Binder design against a TNase-like domain-containing protein from Thermus

Target sequence: MRFRFGIVLAFLLLAKAQVPLPGPLYGPLRAKEFLPPNLVVLESGHRLLLGGVEFPHWGDGRYLQAQLRRRSLDPKAFAHRASESLLCVGRTEEEVYLELEPVEGQGFLAHLFVRQRESQEYLLDRPLFAYQGFSLDHLGLLWVRTGCAWAAPTGRYAGLLREAEEAARREGRGIWRP

Starting minibinder sequence: SEMKEVIEKKEELRKKYTVKELKKNEEFKELVRKLMPLLVMKVVNGEDKDDEDAQEAKELLREIQKAFENSSQ

Every structure and every shift in binding described here is computed rather than measured.

1. Would K66R, in binder helix 4, bind better or worse than the starting design, whose placement is too uncertain to assign K66 any contacts? Better, by prediction, and it becomes the incumbent. R66 lies against target E33 and forms a salt bridge with it. Arginine's broad guanidinium group may engage that carboxylate more readily than lysine's amine does.

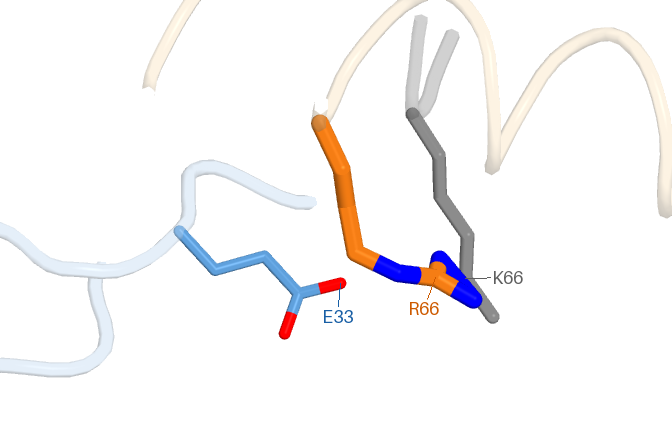
K66R beside target E33, with the old side chain gray, the new one orange and target residues blue. Only one of the repeated predictions is pictured each time, with dashes for its possible hydrogen bonds; a bond that most other predictions lack is treated as absent in the text.

2. Is M36R an upgrade, given that M36 in binder helix 3 nestles among target W58, A82, S83 and L86? No, it is a large predicted downgrade, and M36 stays. The variant cannot be placed reliably on the target, probably because this largely nonpolar patch cannot compensate for burying a charge.

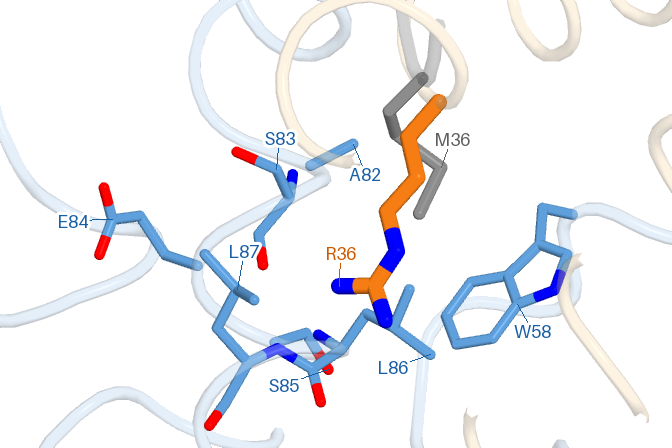
M36R overlaid on the earlier pose, with target W58 and A82 through L87.

3. Is binding gained or reduced with V40F, which enlarges a helix 3 residue resting on target A79? Neither; predicted binding is about the same, so V40 stays. F40 reaches target L64, L68, P75, F78, A79 and A82, but binder K23 loses its salt bridge to target E93, and binder R66 its packing on target E33. Gains and losses may cancel.

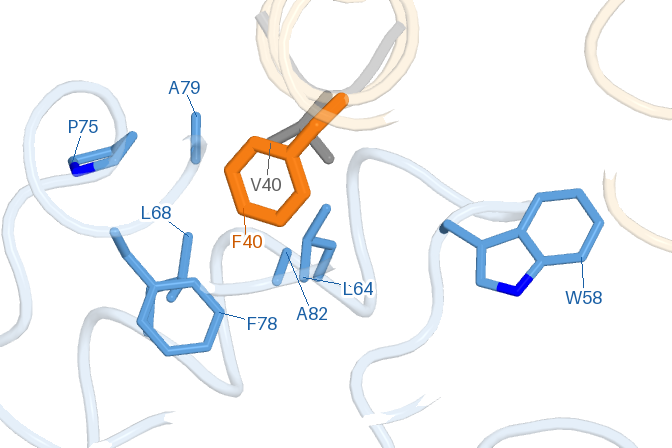
V40F among target L64, L68, P75, F78, A79 and A82.

4. Binder P37, in helix 3, also rests on target A79: should P37I be kept, cut or treated with indifference? Kept; predicted binding improves greatly, making this the incumbent. I37 still meets A79, while binder R33, M36 and V40 gain contacts with target S83, A79 and L64, respectively. Proline lacks the backbone hydrogen-bond donor that helices use, so replacing it plausibly lets this stretch seat better.

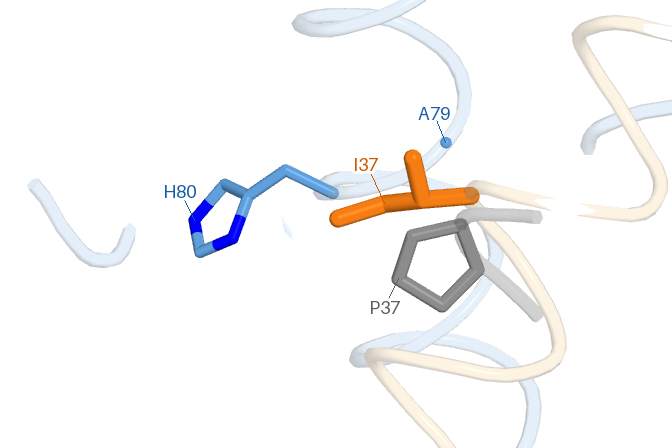
P37I beside target A79 and H80.

5. What is the consequence of E69L in helix 4, where E69 contacts target F34, G90 and T92 and its backbone hydrogen-bonds to target R91 and T92? Predicted binding is essentially unaltered, and the incumbent stands. L69 keeps only the backbone bonds to T92. New links may compensate: a salt bridge from binder R62 to target E33, and a backbone hydrogen bond from binder F68 to target G90.

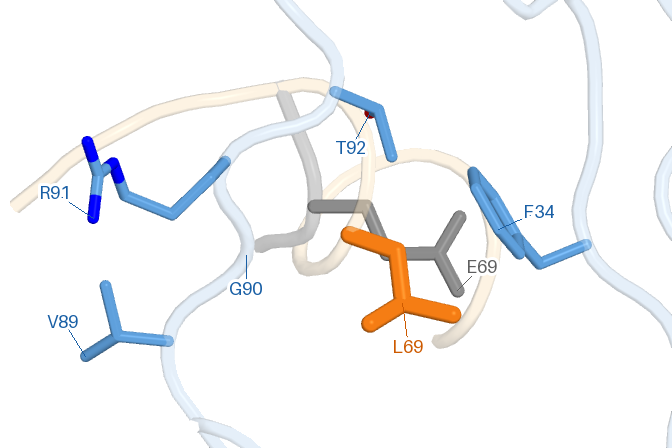
E69L with target F34 and V89 through T92.

6. Binder V32 in helix 3 touches target L87, binder R66 pairs with target E33, and the binder's tail residues S72 and Q73 graze target R117 and E121/Y122, respectively. Would V32G, R66Y, S72E and Q73K together bind better or worse than the incumbent? Far worse, by prediction, and all are dropped. No dependable bound arrangement emerges. Glycine may loosen the helix, and tyrosine cannot form the salt bridge, but no single change can be blamed.

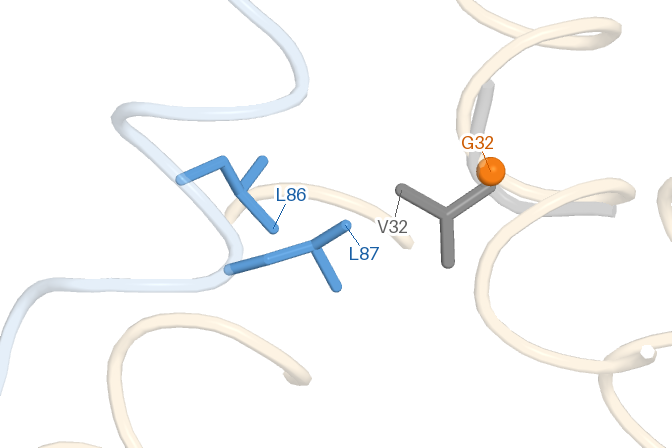
V32G overlaid on the earlier pose, near target L86 and L87.

7. Is V32L, which lengthens the helix 3 side chain touching target L87, an upgrade? No, it is a predicted sideways move, and V32 remains. L32 spreads across target S83, L86 and L87, while binder I64 loses touch with L86, suggesting that one contact simply replaces another.

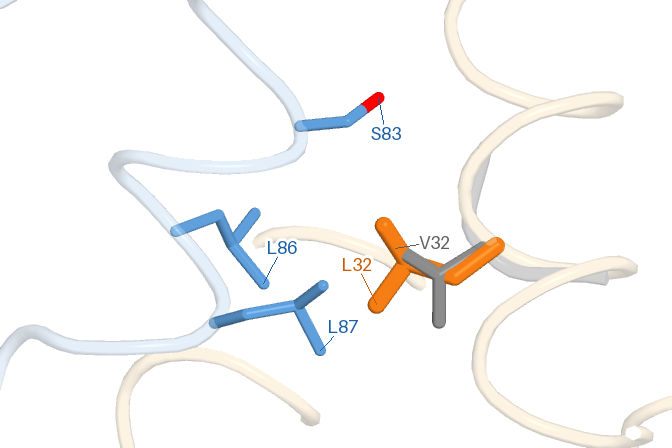
V32L with target S83, L86 and L87.

8. In binder helix 3, M41 meets target P75, and V43 meets target G59, D60 and L64; in helix 4, Q65 meets target L86, and N70 meets target T92 and E93. Is binding gained or reduced with M41L, V43L, Q65M and N70K? Sharply reduced in the prediction, so none is adopted. L41 moves to target K76 and A79, L43 and M65 both reach target W58, and K70 has no stable partner. Binder M36 and L39 lose target A79 and W58, respectively, so the combination may disturb the central packing.

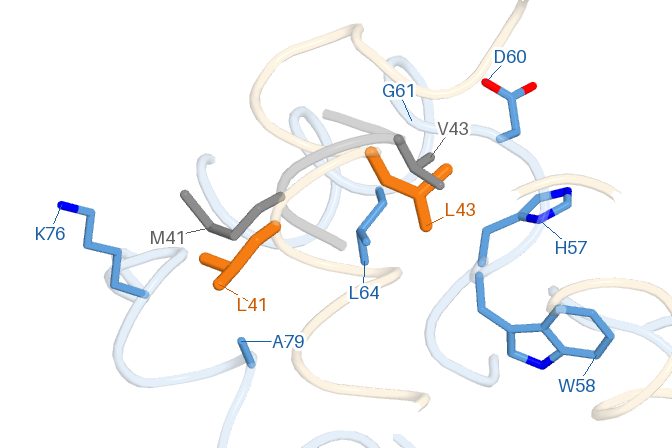
V43L and M41L with target W58, D60, G61, L64, K76 and A79.

9. Binder R33 in helix 3 touches target S83 and pairs with target E84; binder M41 and F68 lean on target P75 and L87, respectively, and binder S72 grazes target R117. What is the call on R33P, M41D, F68K and S72T: keep, cut or indifferent? Cut; predicted binding worsens. The binder shifts, P33 retains only S83, K68 merely brushes target T92, and D41 and T72 make no lasting contact. A helical proline and charges replacing nonpolar side chains are plausible causes, though their effects are not separated.

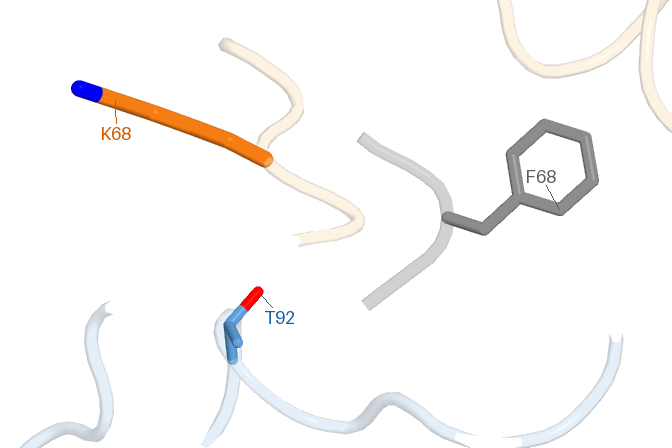
F68K near target T92, with the old binder overlaid on the new pose.

10. What does N70K alone do to binding, given that N70 in helix 4 hydrogen-bonds to target T92 and lies against target E93? It leaves predicted binding about level and is not retained. K70 keeps the E93 contact without the hydrogen bond, which suggests that the bond contributes little.

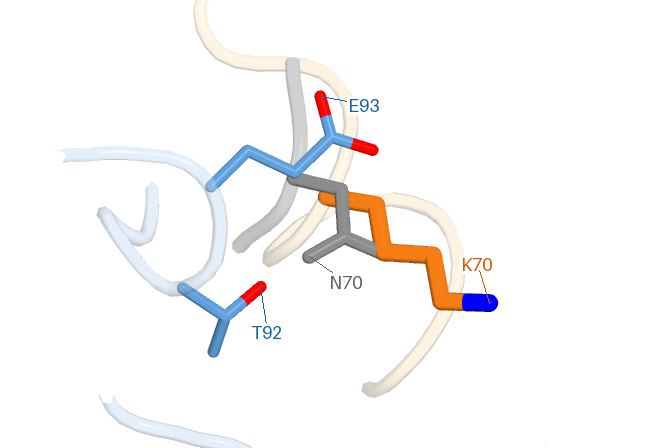
N70K beside target T92 and E93.

11. Would S72I bind better or worse than the incumbent, whose tail serine only skims target R117? Neither; the prediction is about the same, and S72 stays. I72 settles against target R91, but a contact made from a presumably mobile tail may be worth little.

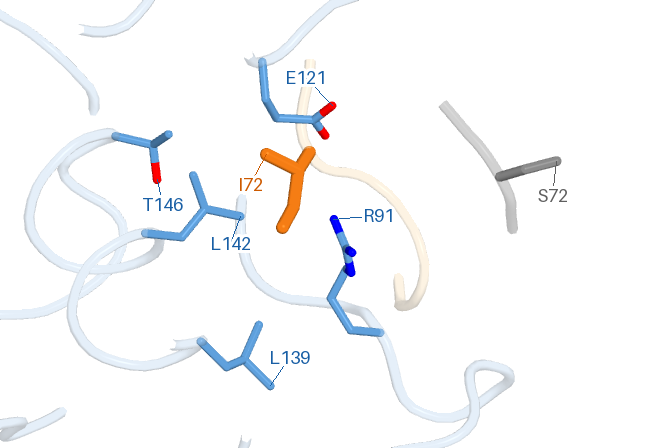
S72I near target R91, E121, L139, L142 and T146, with the old binder overlaid on the new pose.

12. Is V32A, which trims the helix 3 side chain resting on target L87, an upgrade? No, predicted binding moves sideways, and the incumbent holds. A32 only brushes target S83 and L87, while binder R33 and M36 pick up target L87 and L86, respectively. With leucine also tolerated, neighbors seem able to adjust to the size of this side chain.

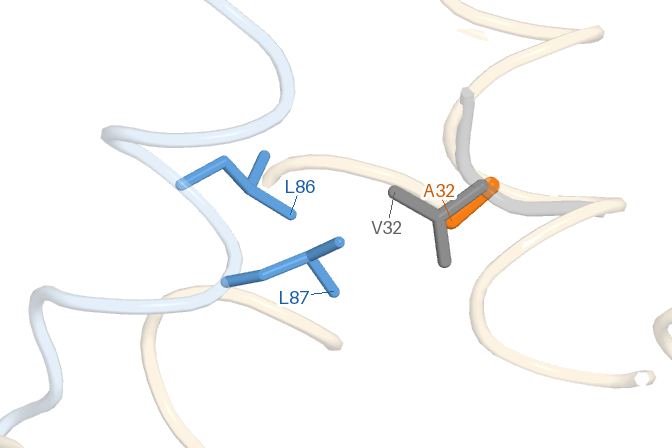
V32A beside target L86 and L87.

13. Is binding gained or reduced with K29Q, at another helix 3 position lying against target L87? Neither; it is effectively unchanged in the prediction, so K29 stays. Q29 preserves the contact, which probably depends on the side chain's carbon stem more than on its charge.

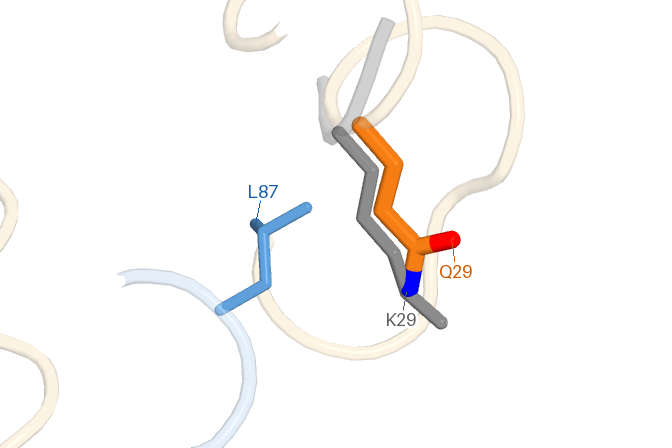
K29Q beside target L87.

14. Does N70T, replacing the helix 4 asparagine that engages target T92 and E93, merit keeping, cutting or indifference? Indifference; predicted binding is flat, and the incumbent continues. Like lysine, T70 touches E93 without the hydrogen bond to T92, again suggesting that this bond is dispensable.

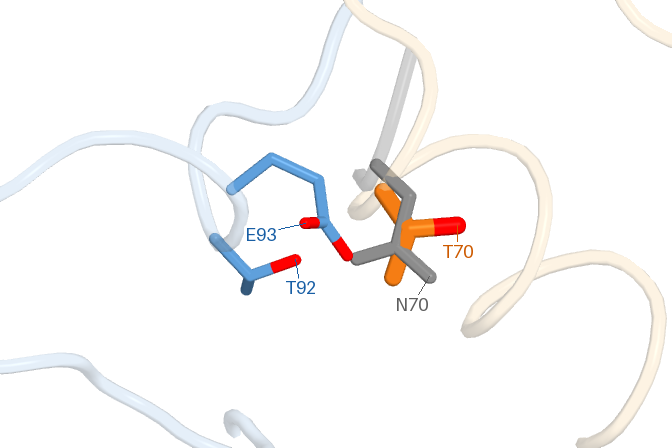
N70T beside target T92 and E93.

15. What follows for binding from S72Q, at the tail position that lightly touches target R117? Predicted binding is much the same, and the change is set aside. Q72 makes only glancing contact with target E93. As with isoleucine, the tail appears to matter little.

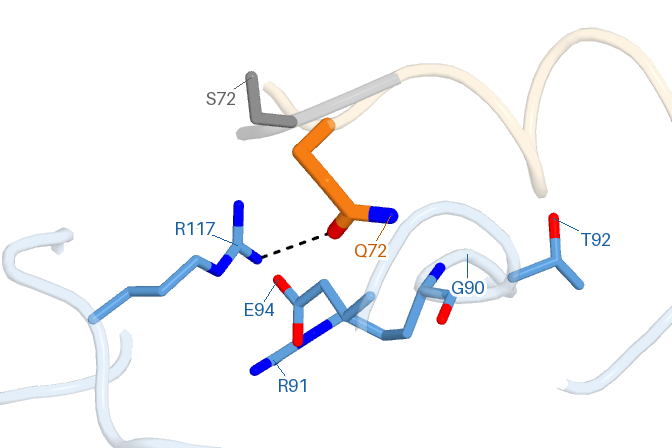
S72Q with target G90, R91, T92, E94 and R117.

16. Binder K10 in helix 1 has no regular target partner, while binder R33 touches target S83 and pairs with E84 but sits near the target's like-charged R177. Binder E69 and N70 together engage target F34 and G90 through E93. Would K10L, R33A, E69L and N70K bind better or worse than the incumbent? Better, by prediction, and all are carried forward. L10 and K70 lack stable target contacts, A33 skims S83, and L69 rests on F34 and T92 with a backbone hydrogen bond to G90. Binder R62 gains a salt bridge to target E33, though that also appears in variants that do not improve. Relief of repulsion from R177 may help, but neither R33A nor K10L is tested alone, and E69L and N70K are each neutral singly, so the credit belongs to the combination.

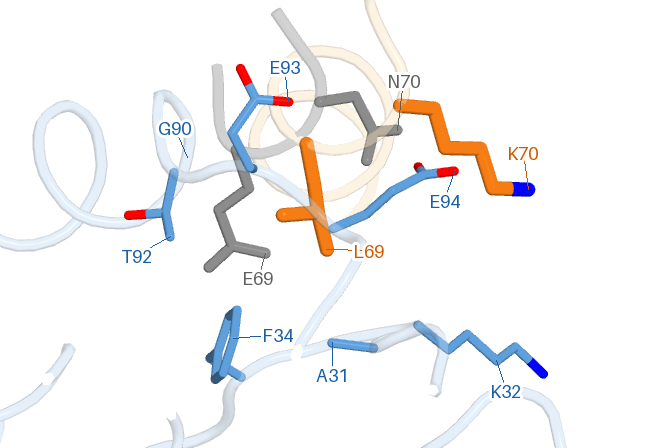
E69L and N70K with target F34, G90, T92, E93 and E94.

The best design overall carries K10L, R33A, P37I, K66R, E69L and N70K. Its interface is confidently modelled, and it is predicted to bind far better than the start.

Final sequence: SEMKEVIEKLEELRKKYTVKELKKNEEFKELVAKLMILLVMKVVNGEDKDDEDAQEAKELLREIQRAFLKSSQ

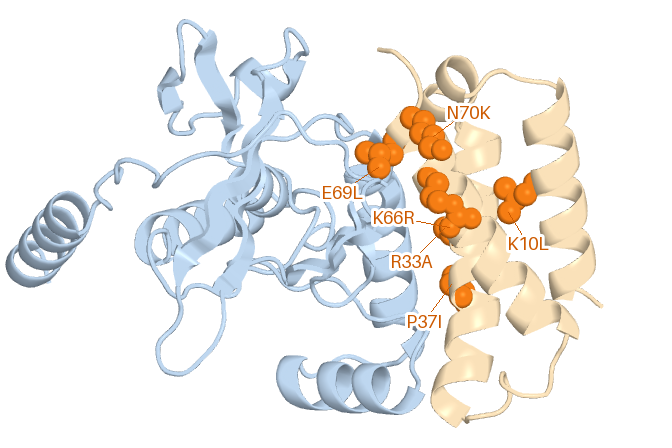
The whole final complex, with the target pale blue, the binder pale orange and side chains that differ from the start as orange spheres.

The predictions favor a nonpolar face on binder helix 3, where M36, I37, L39, V40, V43 and V44 cover the target patch around W58, L64, P75, F78, A79 and A82. Methionine is strongly preferred to arginine at binder position 36, and isoleucine to proline at 37. On binder helix 4, nonpolar L61, F68 and L69 extend the coverage to target L86, L87 and F34, while positively charged R62 and R66 pair with target E33; only R66 has a benefit shown in isolation. Binder K58 and Q65 supply hydrogen bonds to the target backbone at G59 and F34, respectively.

The predictions disfavor charge in the middle of the nonpolar face and proline within helix 3. Less certainly, because the changes come in groups, they disfavor glycine at binder position 32, charges at 41 and 68, and loss of R66. Extra bulk at 32 or 40 and the single changes tried at 29, 69, 70 and 72 bring no clear predicted gain, even where they add contacts.